Student: The target is carbonic anhydrase: METRATCLNCMDGRVQLPVIHWIKENYHVDFVDVITEAGMDSVLAGQEDISEILRSIKVSVNINKSTRLFVVGHFDCRGNPVEEDAHRQQIIAAVKRLKPLWPAQQVAGLWVNKTWAVEVVA

The starting minibinder is: MSVLVVFLFVMDGDEEIFYNLDFVKKLSFTEEEKEKYRKELEKVAKEEEKNYSGEKRYEVRLIDI

Computed backbone of the complex, before any changes:
Amino acid sequence: METRATCLNCMDGRVQLPVIHWIKENYHVDFVDVITEAGMDSVLAGQEDISEILRSIKVSVNINKSTRLFVVGHFDCRGNPVEEDAHRQQIIAAVKRLKPLWPAQQVAGLWVNKTWAVEVVA
Amino acid sequence: MSVLVVFLFVMDGDEEIFYNLDFVKKLSFTEEEKEKYRKELEKVAKEEEKNYSGEKRYEVRLIDI
Repeated sequence: METRATCLNCMDGRVQLPVIHWIKENYHVDFVDVITEAGMDSVLAGQEDISEILRSIKVSVNINKSTRLFVVGHFDCRGNPVEEDAHRQQIIAAVKRLKPLWPAQQVAGLWVNKTWAVEVVA
Repeated sequence: MSVLVVFLFVMDGDEEIFYNLDFVKKLSFTEEEKEKYRKELEKVAKEEEKNYSGEKRYEVRLIDI
């Protein structure tokens, strides 16, 4: 059976492969569905209307049968030009915001640091 | 924003697992909208529960996010 994760990430091209590879290696999933915004961590933490993002998550979970959701923020994010500590708090807030909607899924937060290594935040 | 979600409750051993089957989202719902969408969501759950065996039930909840 194919396994899926859902990755809510910044659109920045530099962060895509590092995160996809990390998720596949650490959670042994076959595929990673990717949903992007400019500065996804700030969008999920602060934007009141996230309807389009929710619709994309539904497809990943209900049709592709994703069992894990990841919220990603990263170093040098132009769509969210704040310091690392603020990014980490936004990631934590985003995870907390999504968990009540998908209690059967594991929901985690990831930070991509200046060496393009992935750290678990929440 | 507010999300009206239908969950399917399934027992996995001693644990209750709540699967998100479907939802409707709005900045706010009127009382008439809540009743309309509850009925639509319950129809989805009634069809989807056929894909599960054992003890199961569904619930519709309103969640603010």

Tutor: Every structure and outcome here comes from computation, with no affinity measured.

Student: What does binder substitution I63→L do? I63 rests against target P100 and L101.

Tutor: The modelled interaction gets weaker. Leucine touches the same pair, but binder F18 loses its backbone hydrogen bond to target A104. The different branching may shift the binder's strands.

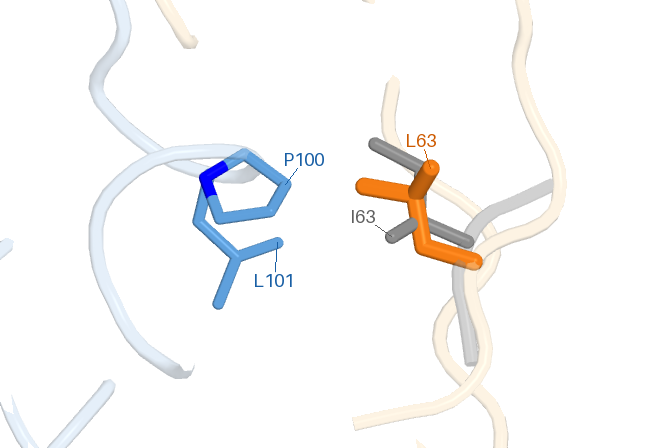
I63→L, with the old side chain gray, the new one orange, and target P100 and L101 blue. These views use one predicted model apiece and draw its polar contacts as dashes; some don't hold up in repeat predictions, and the text doesn't count them.

Student: What about V5→I, N20→Y and L27→K? V5 grazes target L101, N20 hydrogen-bonds to that residue's backbone and touches target W102, and L27 meets target E48.

Tutor: Computed binding drops sharply, leaving no reliable pose. Tyrosine probably cannot reproduce asparagine's short reach to the backbone, though any of the three could contribute.

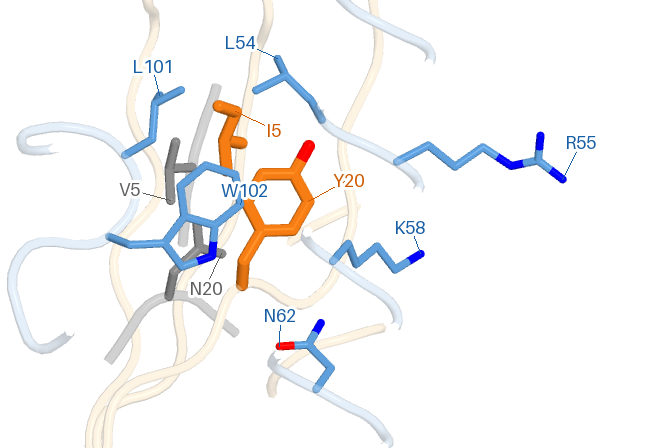
N20→Y and V5→I near target K58, L101 and W102.

Student: And F7→S with I65→V? F7 covers target L101 and P103, while I65 contacts target I50, L54 and L101.

Tutor: The pair is predicted to be strongly deleterious, and the binder's placement becomes uncertain. Both remove nonpolar surface, which may leave the target's hydrophobic patch poorly covered.

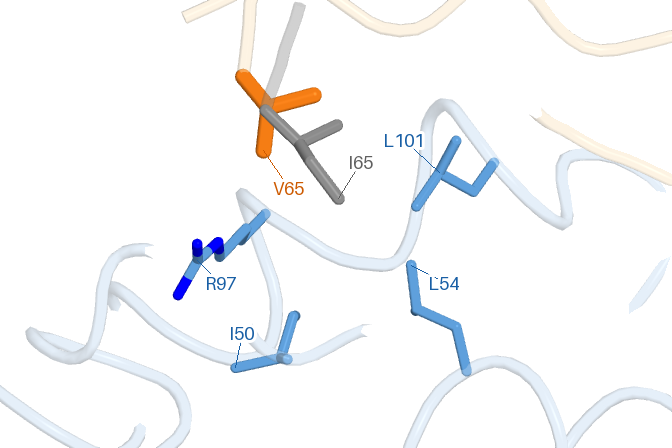
I65→V beside target I50, L54, R97 and L101.

Student: The next step combines D22→E, F23→G and L27→K. On the target, D22 forms a salt bridge with K58, F23 lies against L54, K58 and W102, and L27 touches E48.

Tutor: The modelled interaction gets much weaker, with no dependable complex. Replacing a ring with flexible glycine is a plausible cause, but its effect is not isolated.

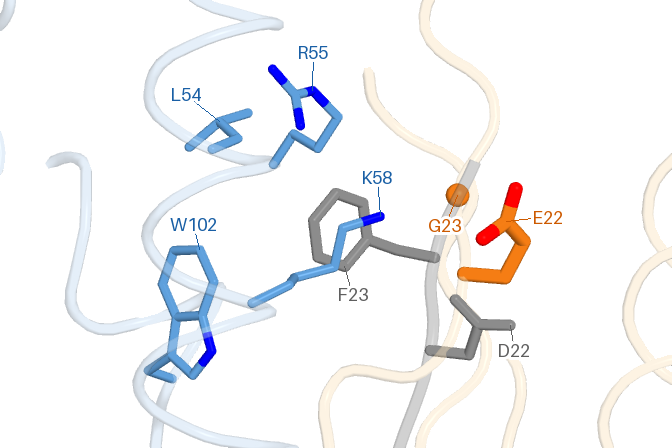
F23→G and D22→E near target L54, K58 and W102.

Student: How does F7→I fare alone, replacing the ring on target L101 and P103?

Tutor: Computed binding falls steeply, and no trustworthy pose emerges. Isoleucine is also hydrophobic, so the ring's reach or flat shape probably matters.

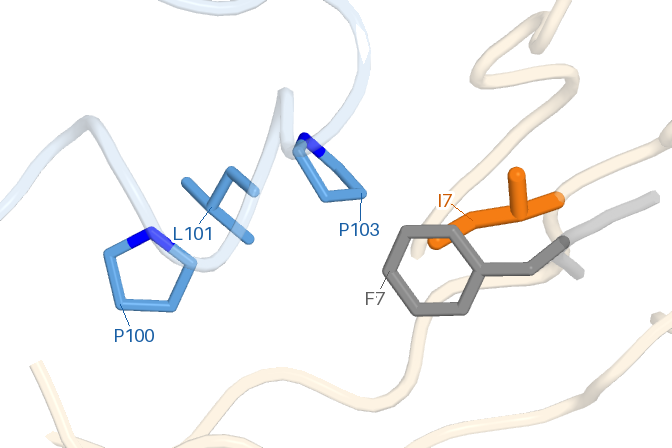
F7→I beside target P100, L101 and P103.

Student: What of N20→M, F23→G and E47→K? N20 engages target L101 and W102, F23 meets target L54, K58 and W102, and E47, in the binder's helix, has no lasting contact.

Tutor: Together they are predicted to be highly deleterious, and the binder cannot be placed reliably. Losing both a hydrogen-bonding amide and an aromatic ring could explain it.

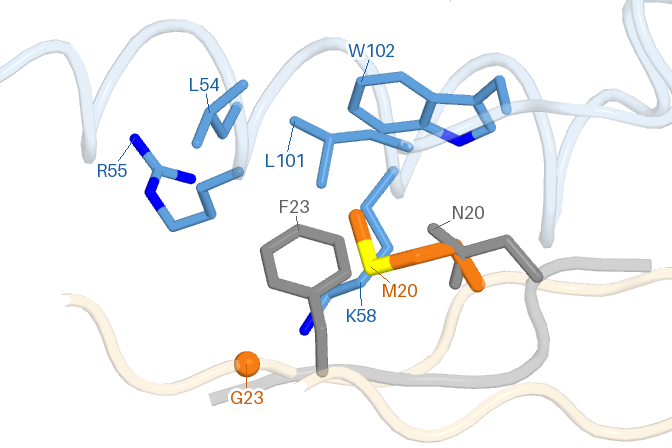
N20→M and F23→G near target L54, K58, L101 and W102.

Student: Then F18→Q with I63→M? F18 touches target P103 and shares a backbone hydrogen bond with target A104. I63 sits on target P100 and L101.

Tutor: Computed binding goes up, making this the parent, the design that subsequent steps build on. Q18 keeps the proline contact without the hydrogen bond, M63 keeps both partners, and binder V5 settles against target L101. The strands may sit more comfortably, but neither substitution can be credited alone.

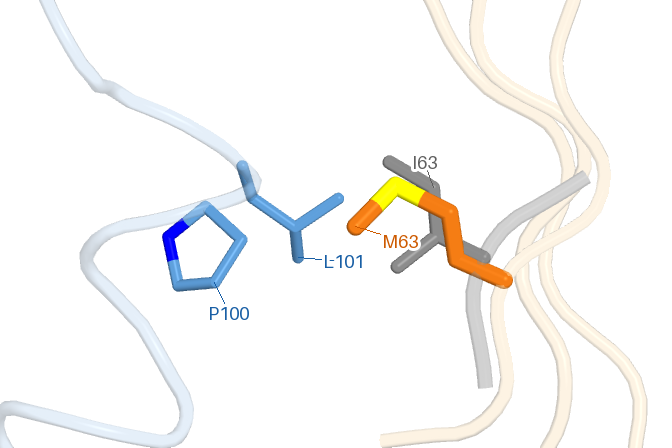
I63→M beside target P100 and L101.

Student: What about E15→K, on the binder's second strand, with no steady partner on the target?

Tutor: The modelled interaction gets stronger, and K15 joins the parent. It has no steady partner either, so contacts do not explain the gain. Reversing the charge might act at longer range.

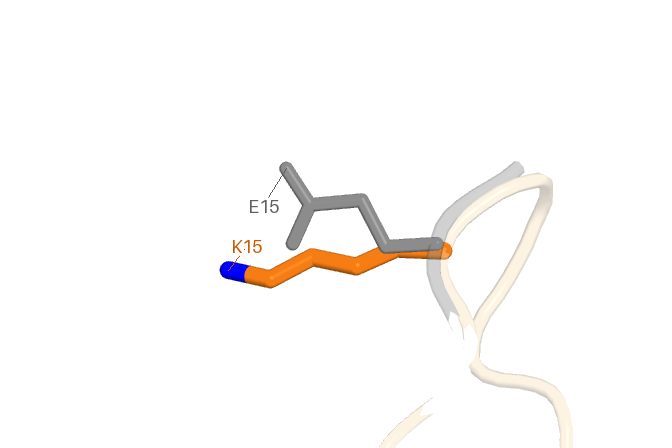
E15→K, with no target residue close enough to draw.

Student: And F23→H, changing the ring against target L54, K58 and W102?

Tutor: Computed binding goes far down. Histidine keeps target L54 and K58 but loses W102. Binder V3 and V5 also leave target L101, although binder F7 picks up target P103. A smaller, more polar ring seems to fill this site poorly.

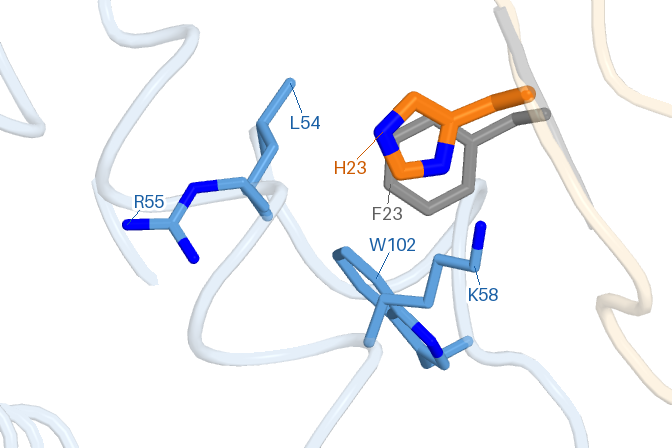
F23→H among target L54, R55, K58 and W102.

Student: How about L21→F with K25→I? L21's backbone hydrogen-bonds to target N62, and K25 lies along target S51 and L54.

Tutor: This step is predicted to be deleterious. Both positions keep their partners, but binder M1 loses target I50 and L54, and binder V5 loses target L101, suggesting that the first strand shifts.

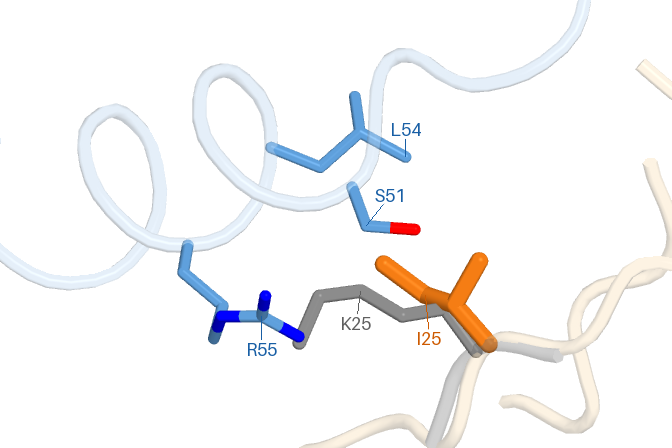
K25→I near target S51, L54 and R55.

Student: What follows from L21→V, D22→A and L27→P? The old residues supply the hydrogen bond to target N62, the salt bridge to target K58 and the contact with target E48.

Tutor: The modelled interaction weakens greatly, with no credible pose. Alanine cannot form the salt bridge, and proline may distort the binder's loop, though the effects cannot be separated.

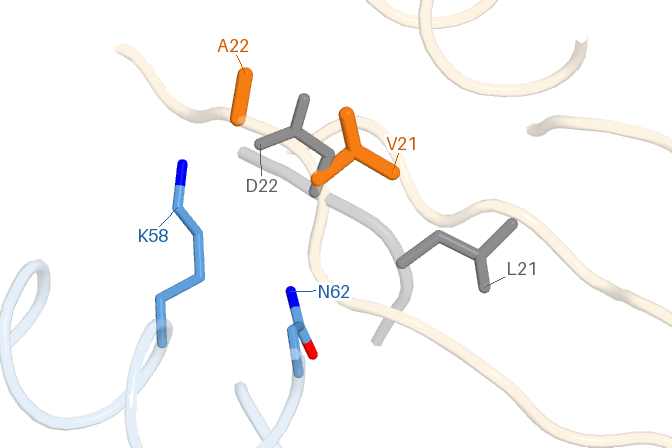
L21→V and D22→A near target K58 and N62.

Student: And I65→R, where the binder's terminal residue rests on target L54 and L101?

Tutor: It is predicted to be severely deleterious. Arginine only brushes target E48 and R97, while binder V3 and V5 lose target L101, and binder K25 loses target L54. A charged group probably suits this nonpolar patch badly.

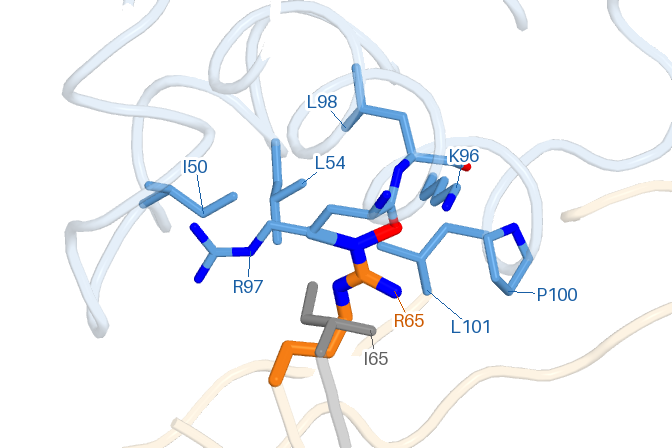
I65→R near target I50, L54, R97 and L101.

Student: What about N20→F, D22→G and L27→F? On the target, N20 engages L101 and W102, D22 pairs with K58, and L27 touches E48.

Tutor: Computed binding plunges, and the pose is unresolved. The new side chains can supply neither the hydrogen bond nor the salt bridge, and added rings apparently do not compensate.

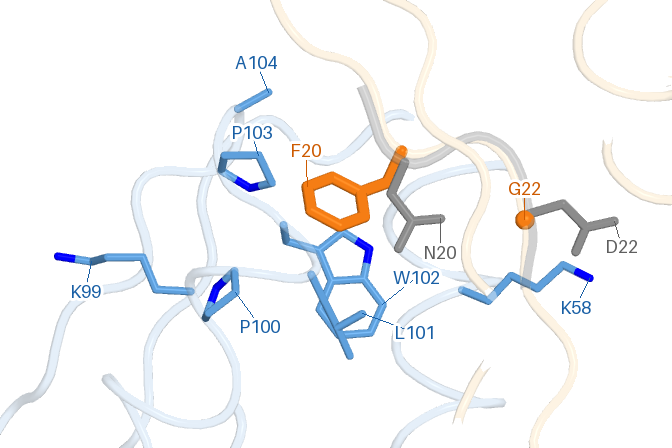
N20→F and D22→G, laid onto the parent's pose, near target K58, L101 and W102.

Student: Does S2→L matter? S2, on the binder's first strand, makes no persistent target contact.

Tutor: The modelled interaction gets weaker. Leucine makes none either, so the contacts offer no explanation.

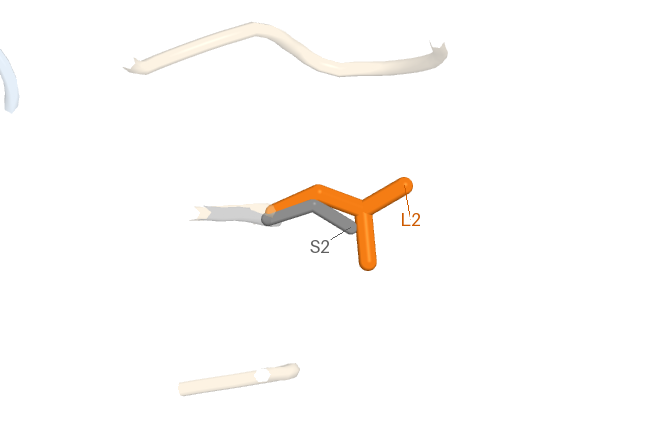
S2→L, with no target residue near enough to show.

Student: Next come K25→A, K46→L and M63→I. K25 touches target S51 and L54, K46 in the binder's helix has no regular partner, and M63 covers target P100 and L101.

Tutor: The combination is predicted to be beneficial, and all three enter the parent. A25 only skims its partners, L46 has none, and I63 keeps both. Binder I65 gains target R97, while binder M1 and V5 lose target L54 and L101, respectively. The long lysine at binder position 25 seems dispensable, but the source of the gain is unclear.

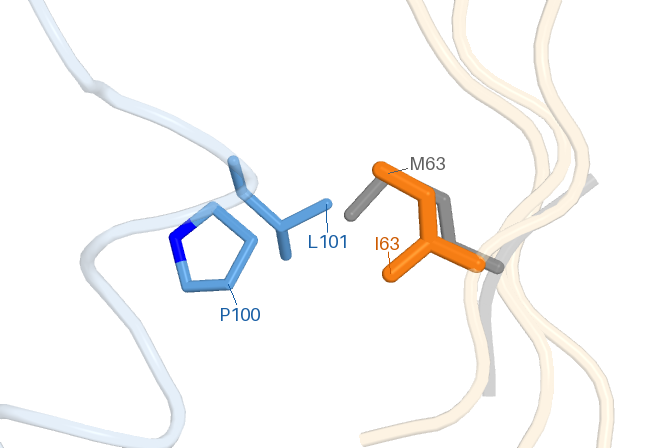
M63→I beside target P100 and L101.

Student: What does F7→L do to the position covering target L101 and P103?

Tutor: Computed binding goes down. Leucine keeps only the proline, although binder V5 regains target L101, and binder I17 and Q18 engage target A104, the latter through a backbone hydrogen bond. As with isoleucine, an aliphatic side chain seems an incomplete replacement for the ring.

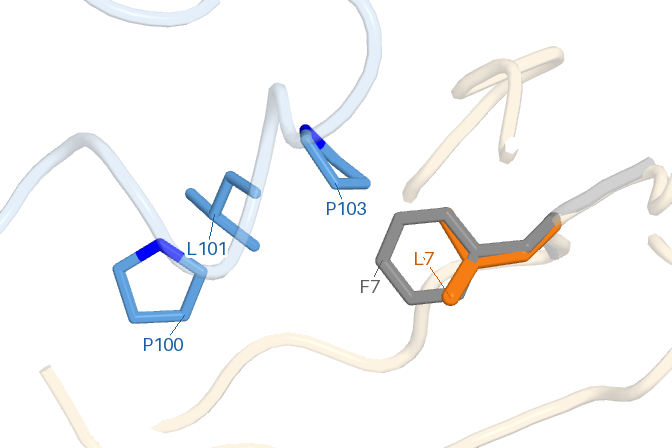
F7→L near target P100, L101 and P103.

Student: And I65→Y? I65 now contacts target L54, R97 and L101.

Tutor: The modelled interaction weakens. Tyrosine retains target R97 and L101 and adds a hydrogen bond to R97's backbone, but loses target L54. Arginine loses that contact too, so nonpolar fit may matter more here than an extra polar bond.

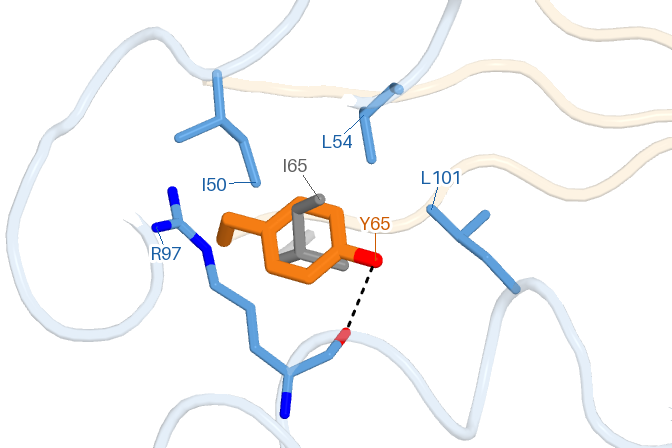
I65→Y among target I50, L54, R97 and L101.

Student: What about L21→F alone, where the binder's backbone bonds to target N62?

Tutor: It is predicted to be deleterious. The bond persists and binder M1 gains target E48, so contacts do not account for the decline.

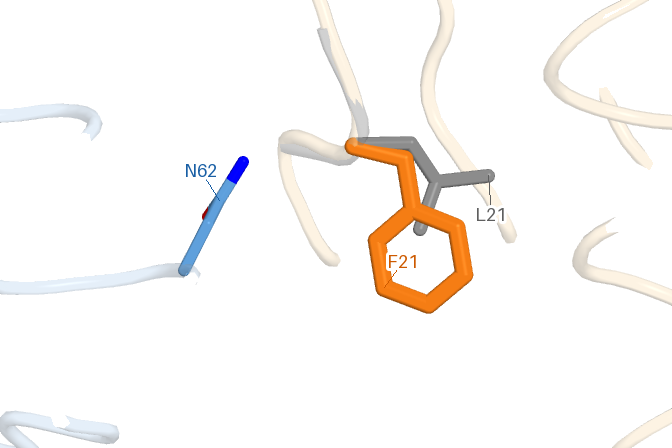
L21→F beside target N62.

Student: Which design comes out best overall?

Tutor: The parent carrying E15→K, F18→Q, K25→A and K46→L, with position 63 back to isoleucine. Its modelled interaction is far stronger than the starting design's, and its interface is confidently predicted.

Its sequence is: MSVLVVFLFVMDGDKEIQYNLDFVAKLSFTEEEKEKYRKELEKVALEEEKNYSGEKRYEVRLIDI

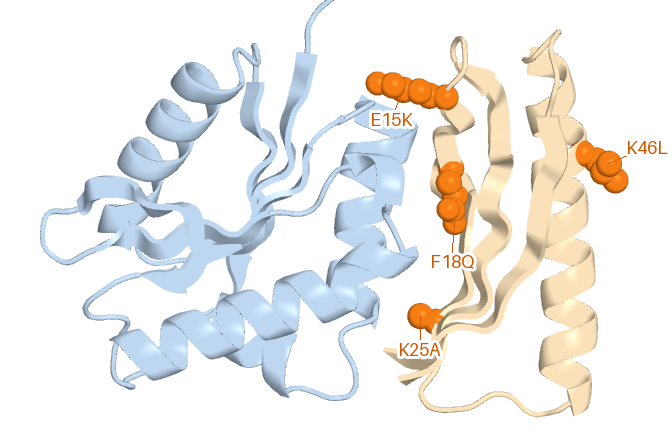
The final complex, with the target pale blue, the binder pale orange and side chains differing from the start as orange spheres.

Student: So what does this target want from a binder?

Tutor: The predictions favor closely fitted nonpolar side chains over target L54 and P100 through P103. On the binder, that means phenylalanines at 7 and 23 and isoleucine at 65, supported by V3 and by isoleucine or possibly methionine at 63. They also favor keeping binder N20 bonded to target L101's backbone, binder D22 paired with target K58, and binder L27 against target E48 and D49, although these three change only in combinations. Binder L21, whose backbone bonds to target N62, is preferred over phenylalanine.

The predictions disfavor aliphatic replacements at binder position 7, histidine at 23, leucine at 2 or 63, and arginine or tyrosine at 65. The substitutions that accompany better computed binding and remain in the design lie at the interface's edge or away from it, leaving the hydrophobic center intact.